The target is a biotin/lipoyl-binding protein from Bacillota.

Target sequence: MQYFKVTVNGKVYEVSVEEVAPGNTSANMAPPVTSAAPQVSAPNPAPAAAPVSPEIAAGEQVVPAPLGGTILQIDVKPGDQVTKGQVLLTLEALKMENEIVAPDNGTVGQIFVNPKDAVNTGDPLLSLRS

Starting minibinder sequence: SNSSYDDLVLKRVRVIIKGPTAKDRIELAEILVKFLRKLGIKPKVVVEPDAVTLNYEATGAQVKKFKAYLKALSG

Structure prediction before any mutation:
């Protein structure tokens, strides 16, 4: 692991670069299949008009937008189970597609954005229930 | 001791950016992503509470160019 102290616009950053040891040992490329893939029926209709509280329930965390940009697509739905590093959505920024991945294993709680929405850095995209 | 074969070997690289604020970390991430795209690399951006992580696969030659770019930024 190698680190750099980078100064941009008078601000100091610490950048660490980690390389996987050289070799053809990519971790087994065959993904483990989940033992069962139960298909959940149609989702429940929208709840009654209760006031939306910004409070996050215990075990939920908000996934913020990493960059300002436009939502291209959302690859998950509320109630989906996700694994660490699984793509949740794709954001167009810096003239490229940025895949926003799950920070940890969990279940998608709420999705706060829609495809084609413009977002700013730090905007809530969705919540994960650990 | 590079050879042409070593330059063709793909490596997995994790880059962790720590800065004063989340906005600052993401701004640097944008700069580095632009550089990586010039090399033909499509990095994945992961935003964490205290850091922004870039993950990409690149050849040994491309990784060397990325490290040289970071060194140029560091002074």
């Amino acid at each position: 692991m190698q680190y750099f102290k980078v100064t941009v616009n008078g601000k100091v950053y610490e950048v660490s670069v980690e390389e996987v040891a050289p070799g053809n040992t990519s971790a087994n490329m065959a993904p483990p299949v989940t033992s069962a893939a139960p298909q959940v029926s149609a989702p429940n209709p929208a709840p009654a008009a209760a006031p939306v509280s910004p409070e996050i329930a215990a075990g939920e965390q908000v996934v913020p937008a990493p960059l300002g940009g436009t939502i291209l697509q959302i690859d998950v739905k509320p109630g989906d189970q996700v694994t660490k590093g699984q793509v949740l959505l794709t954001l167009e920024a810096l003239k490229m597609e940025n895949e926003i991945v799950a920070p940890d294993n969990g279940t998608v709680g709420q999705i706060f954005v829609n495809p084609k929405d413009a977002v700013n850095t730090g905007d809530p995209l969705l919540s994960l229930r650990s | 001791s590079n050879s042409s074969y070593d330059d063709l070997v793909l490596k997995r690289v994790r880059v962790i950016i720590k800065g004063p604020t989340a906005k600052d970390r993401i701004e640097l991430a944008e700069i580095l992503v632009k550089f990586l795209r010039k090399l033909g690399i499509k990095p994945k951006v992961v935003v964490e509470p205290d850091a922004v992580t870039l993950n990409y696969e690149a050849t040994g030659a491309q990784v060397k160019k990325f490290k040289a770019y970071l060194k140029a930024l560091s002074g």

All structures here are predicted, and every verdict on binding is computed from them rather than measured.

Round 1 makes Leu28Thr + Leu70Tyr in the binder. Leu28, in helix 1, rests on target Val6 and Tyr13, and Leu70, in helix 2, on target Phe4 and Val15. Predicted affinity decreases, so the starting design remains the current lead. The variant cannot be placed reliably on the target. This hydrophobic surface may tolerate neither a small polar threonine nor a bulky tyrosine, but either mutation alone could be responsible.

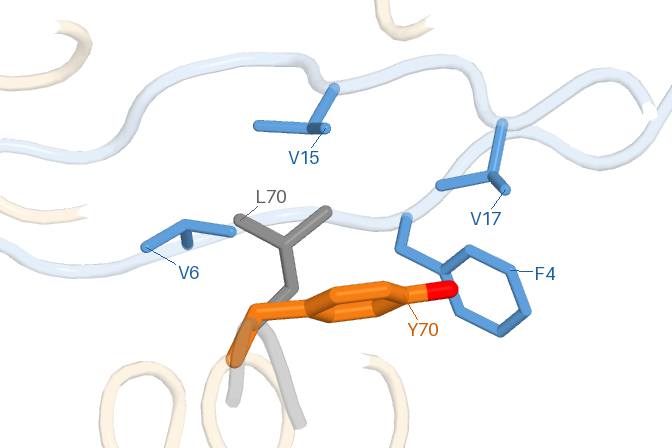
Leu70Tyr, with the old side chain in gray, the new in orange, and target Phe4, Val6, Val15 and Val17 in blue. These views use one predicted model apiece and draw its polar contacts as dashes; some don't hold up in repeat predictions, and the text doesn't count them.

Round 2 tries Arg37Leu + Val46Asp. Arg37, in helix 1, only grazes target Leu94, Lys95 and Met96, while Val46, in strand 2, lies against target Val101. Predicted affinity is about the same, and neither mutation is kept. The new residues make no lasting contact and the binder shifts: its Val47 leaves target Pro66, while its Val9 and Lys67 settle against target Pro22 and Glu19. Gains may offset losses.

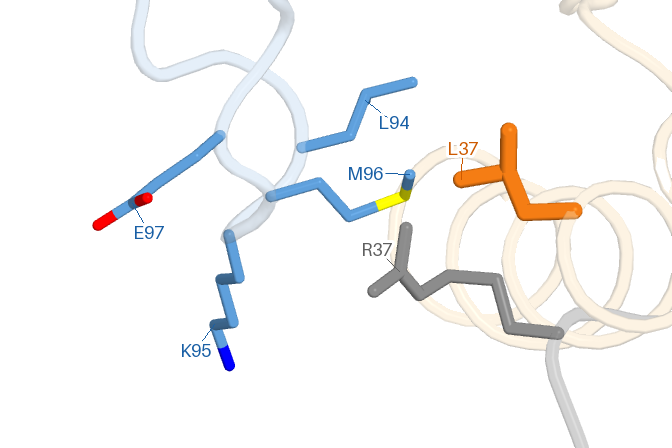
Arg37Leu beside target Leu94, Lys95, Met96 and Glu97.

Round 3 changes strand 2 with Lys44Arg + Glu48Tyr. Lys44 leans on target Glu99, and Glu48 has no stable partner. Predicted affinity increases greatly, making this the current lead. Arg44 forms a salt bridge with Glu99, and Tyr48 covers target Val101. Binder Ala22, Glu30 and Val47 also gain contacts with target Pro66, Met96 and Ile100, respectively. Arginine's broad charged group suits a carboxylate, and an aromatic ring can bury a valine, so either mutation or both could explain the gain.

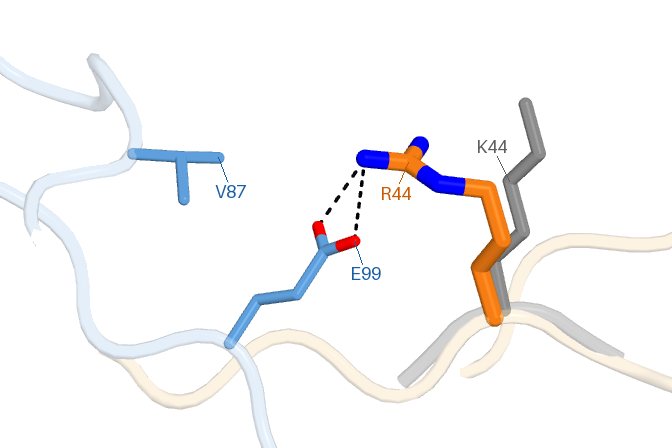
Lys44Arg near target Val87 and Glu99, with the old binder laid onto the new pose.

Round 4 introduces Lys11Ala + Arg44Asp. Binder Lys11, in strand 1, forms a salt bridge with target Glu19, as Arg44 does with target Glu99. A large decrease in predicted affinity follows, and the pair is dropped. Ala11 merely brushes target Val20 and Pro22, and Asp44 finds no partner. Binder Val47 also loses its contact with target Ile100 and its backbone hydrogen bond to Val101. The lost charge pairs are the likely cause, perhaps compounded by repulsion between Asp44 and Glu99.

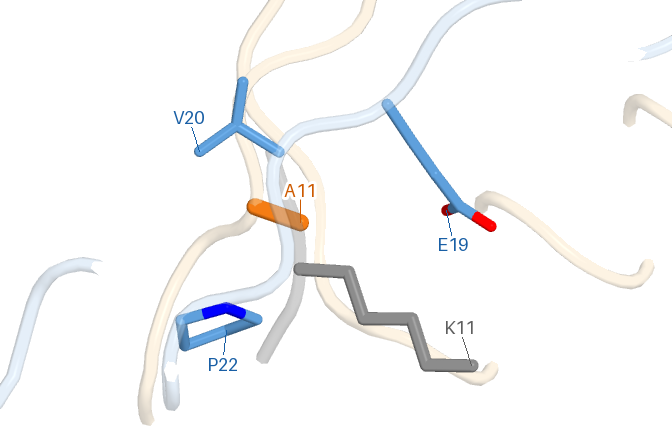
Lys11Ala beside target Glu19, Val20 and Pro22.

Round 5 tests Lys18Arg, where strand 1 makes a backbone hydrogen bond with target Glu14. Predicted affinity holds steady, and the current lead stands. Arg18 keeps that bond, as expected when strands pair through their main chains.

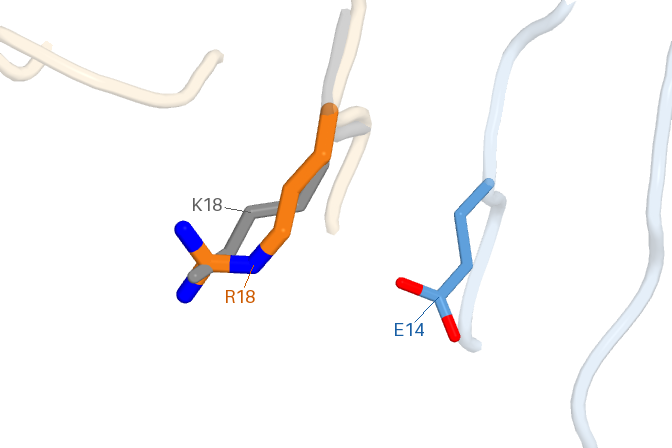
Lys18Arg next to target Glu14.

Round 6 makes Val46Ala, shortening a side chain that touches target Val101. There is little change in predicted affinity, so valine stays. Ala46 hardly reaches target Glu99 and Val101, while binder Tyr48 picks up target Gly85. Together with round 2, this suggests that the side chain at 46 contributes little.

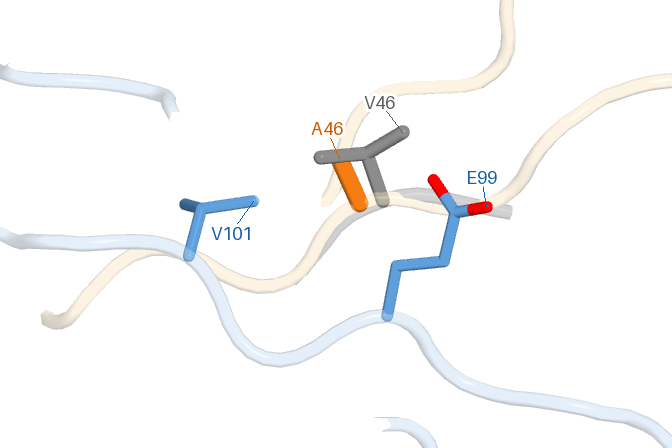
Val46Ala with target Glu99 and Val101.

Round 7 tries Arg12Leu in strand 1, where the backbone pairs with target Val20. Predicted affinity stays level, and the mutation is not kept. Leu12 preserves the hydrogen bond and adds packing against target Val20 and Pro22. An extra hydrophobic contact, then, need not improve a design.

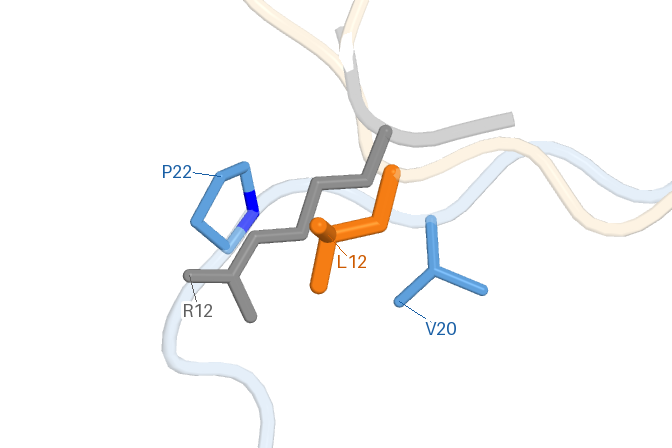
Arg12Leu beside target Val20 and Pro22.

Round 8 makes Leu28Met, at the residue resting on target Val6 and Tyr13. Predicted affinity increases, and the variant becomes the current lead. Met28 touches the same residues, while binder Val15 and Val46 lose their packing against target Val17 and Val101. Flexible methionine may fit the patch more comfortably, but the contacts do not explain the gain.

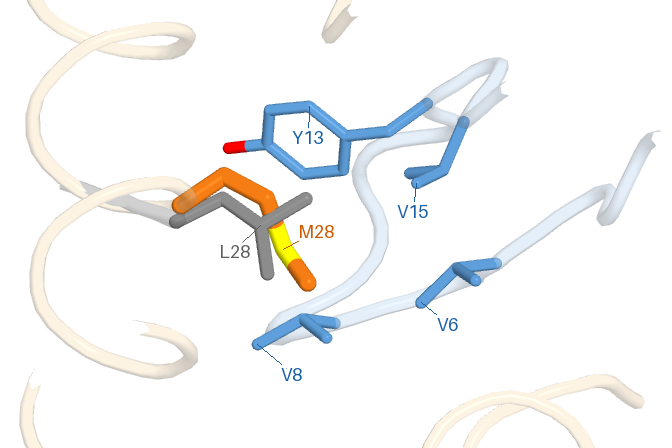
Leu28Met among target Val6, Val8, Tyr13 and Val15.

Round 9 tests Val45His in strand 2, where the valine's backbone bonds to that of target Glu99. Predicted affinity decreases sharply, so valine is retained. His45 lies against target Met96 and Asn98 and hydrogen-bonds to the backbone of Glu97, but the pairing with Glu99 is gone. Binder Lys67 also leaves target Val17. Valine favors strand geometry, and the larger, polar ring probably disturbs it.

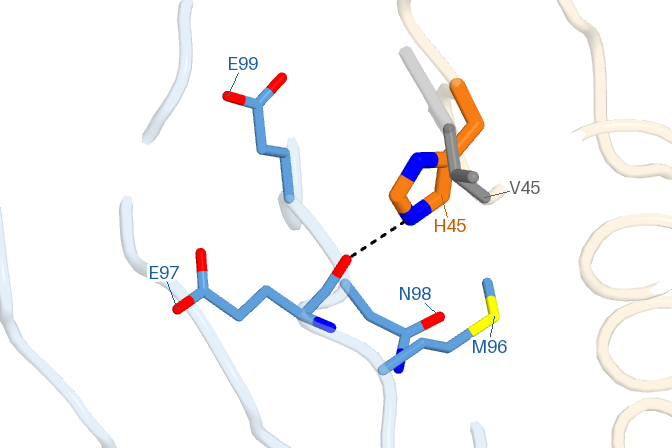
Val45His with target Met96, Glu97, Asn98 and Glu99.

Round 10 alters strand 1 with Val13Met + Ile16Thr. Val13 only skims target Val17, Glu18 and Glu19, and Ile16 pairs through its backbone with target Ser16. The result is an increase in predicted affinity, and both mutations join the current lead. Met13 lies along Glu18 and Glu19, while Thr16 keeps the backbone bond. Binder Arg14 and Val15 gain packing against target Val20 and Val17, although binder Lys11 and Lys67 lose their salt bridges to Glu19. Methionine's reach may help, as may a polar, strand-friendly threonine opposite serine.

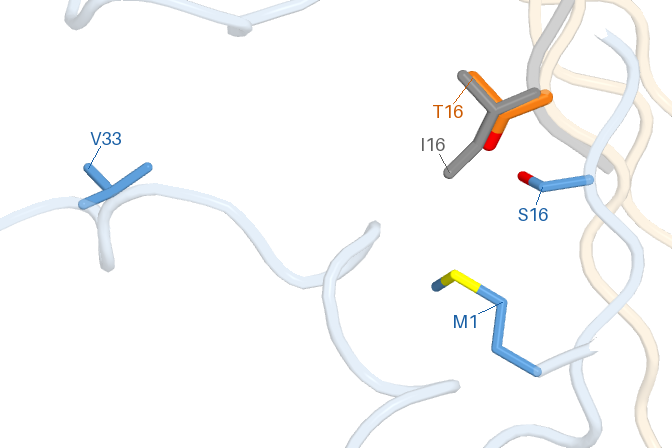
Ile16Thr near target Met1, Ser16 and Val33.

Round 11 combines Arg25Met + Met28Leu + Arg37Asp + Phe66Met. Arg25 grazes target Tyr13, and Met28 sits on target Val6 and Tyr13. Arg37 now hydrogen-bonds to the backbone of target Lys95, while Phe66, in helix 2, touches target Val17. Predicted affinity decreases steeply, and the set is discarded. Positions 25 and 28 keep their contacts, but Asp37 and Met66 disengage. Binder Val45, Val47 and Pro49 also lose interactions with target Met96, Val101 and Pro103. These losses and the reversal of round 8 may all contribute.

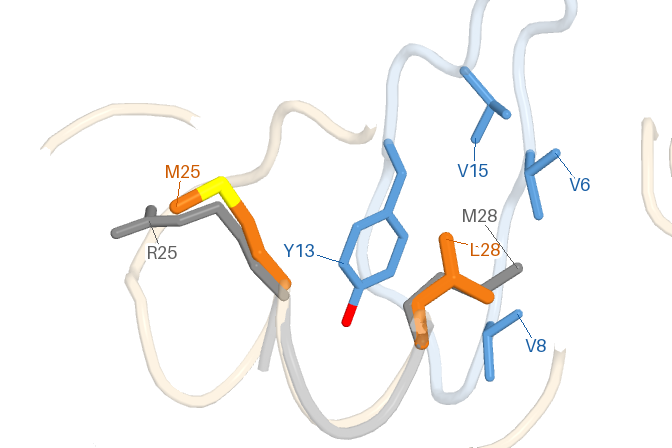
Met28Leu + Arg25Met beside target Val6, Val8, Tyr13 and Val15.

Round 12 brings Met13Trp + Lys18Arg + Lys23Phe + Glu27Pro. Met13 contacts target Glu18 and Glu19, and Lys18 pairs with target Glu14. In helix 1, Lys23 brushes target Pro66 and Leu67, and Glu27 meets target Leu94. Predicted affinity shows a large decrease, leaving the current lead in place. Phe23 now touches target Thr121 and the other mutated positions keep their partners, so the contacts offer no clear explanation. Proline may strain the helix, or the new aromatic rings may fit poorly.

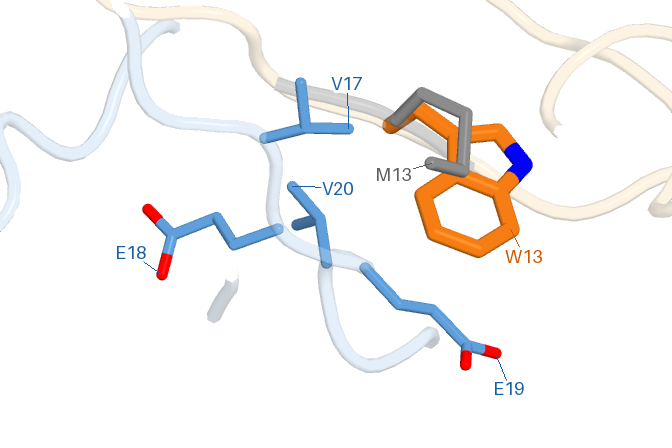
Met13Trp with target Val17, Glu18, Glu19 and Val20.

Round 13 applies Lys18Arg + Glu30Tyr + Lys71Arg + Ser74Ala. Lys18 pairs with target Glu14, and Glu30, in helix 1, lies on target Leu94 and Met96. In helix 2, Lys71 skims target Phe4, and Ser74 hydrogen-bonds to the backbone of target Lys5. Predicted affinity increases, and the whole set is carried forward. Arg18 and Tyr30 keep the same partners, Arg71 settles onto Phe4, and Ala74 gives up the hydrogen bond. Tyrosine plausibly suits a hydrophobic patch better than glutamate, and arginine can lie flat on an aromatic ring. Lys18Arg was neutral alone, but the other mutations cannot be separated.

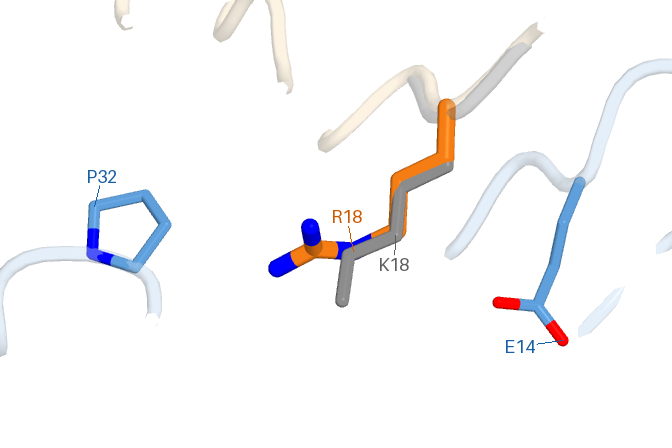
Lys18Arg near target Glu14 and Pro32.

Round 14 makes Arg18Thr + Val45Tyr. The old residues form backbone bonds with target Glu14 and Glu99, respectively, and Val45 also nestles against target Met96 and Asn98. Predicted affinity decreases greatly, and both are rejected. Thr18 keeps its bond, whereas Tyr45 reaches target Leu67 but no longer pairs with Glu99. Binder Val47 loses its own bond to Glu99, and binder Ile26 leaves target Pro66. As in round 9, a ring at 45 seems to pry the strands apart.

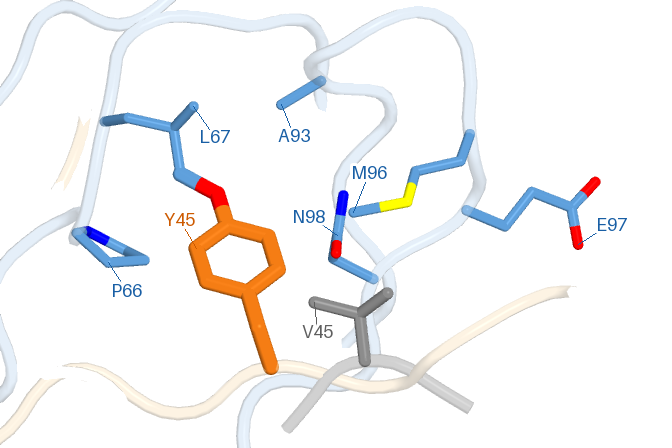
Val45Tyr among target Pro66, Leu67, Met96 and Asn98.

Round 15 tries Asp24Pro + Phe66Ile. Asp24, in helix 1, sits against target Lys11 and Tyr13, with a salt bridge to the former and a backbone hydrogen bond to the latter. Phe66 touches target Val17. Predicted affinity decreases, so the current lead is unchanged. Pro24 retains everything except the salt bridge, Ile66 falls out of contact, and binder Val45 leaves target Asn98. The missing charge, the missing ring or both may account for the decrease.

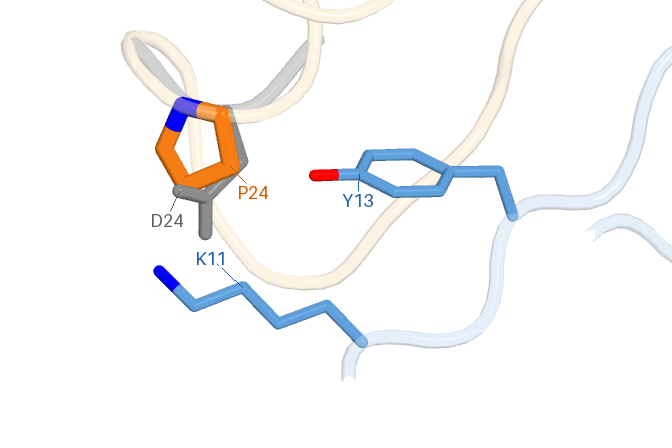
Asp24Pro beside target Lys11 and Tyr13.

Round 16 tests Arg14Phe + Arg44Ser. Arg14 pairs with the backbone of target Glu18 and lies across Glu18 and Val20, while Arg44 bridges to target Glu99. A decrease in predicted affinity rules the pair out. Phe14 keeps the backbone bond and the Val20 contact, but Ser44 has no stable partner. Binder Lys11 and Lys67 regain salt bridges to target Glu19, while binder Phe66 and Lys67 leave target Val17. Losing the Glu99 bridge is a plausible cause, echoing round 4, though position 44 never changes alone.

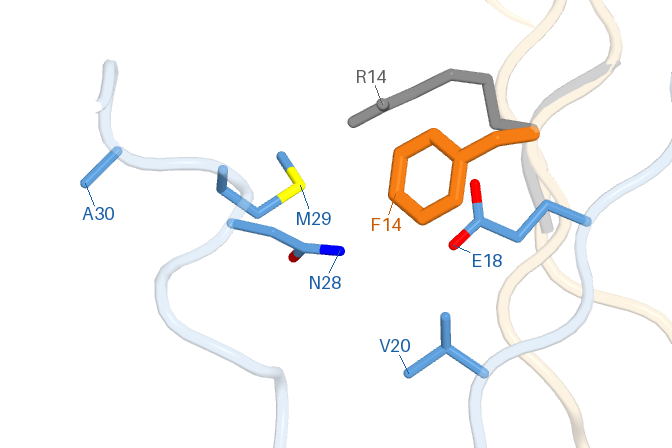
Arg14Phe near target Glu18, Val20 and Met29.

The best design overall comes from round 13, with predicted affinity far above that of the start. It carries Val13Met + Ile16Thr + Lys18Arg + Leu28Met + Glu30Tyr + Lys44Arg + Glu48Tyr + Lys71Arg + Ser74Ala, and its interface is modelled with confidence.

Final sequence: SNSSYDDLVLKRMRVTIRGPTAKDRIEMAYILVKFLRKLGIKPRVVVYPDAVTLNYEATGAQVKKFKAYLRALAG

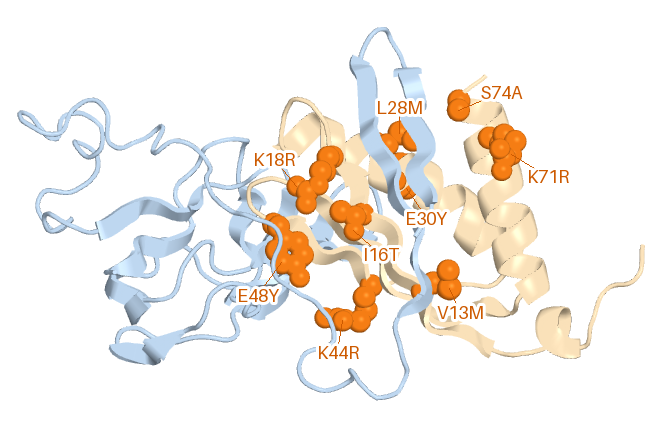
The final complex, with the target in pale blue, the binder in pale orange and the side chains that differ from the start as orange spheres.

Against this target, the predictions favor a binder that pairs along both strand edges: binder positions 12, 14, 16 and 18 with the target stretch from Glu14 to Val20, and binder Val45 and Val47 with target Glu99 and Val101. Side chains at 12, 18 and 46 tolerate the single mutations tried.

Around these strands, the favored design covers nonpolar target surface. It places Met28 on target Tyr13, Tyr30 on Leu94 and Met96, Tyr48 on Val101, Phe66 on Val17, and Leu70 and Arg71 on Phe4. Only the benefit of methionine at 28 is shown in isolation. The predictions also favor complementary charges, with arginine at 44 facing target Glu99 and, more tentatively, aspartate at 24 facing target Lys11.

The clearest thing to avoid is a bulky ring at binder position 45. Combined mutations also argue, less directly, against removing the positive charge at 44, replacing Phe66, putting proline in helix 1, or making the hydrophobic residues at 28 and 70 more polar.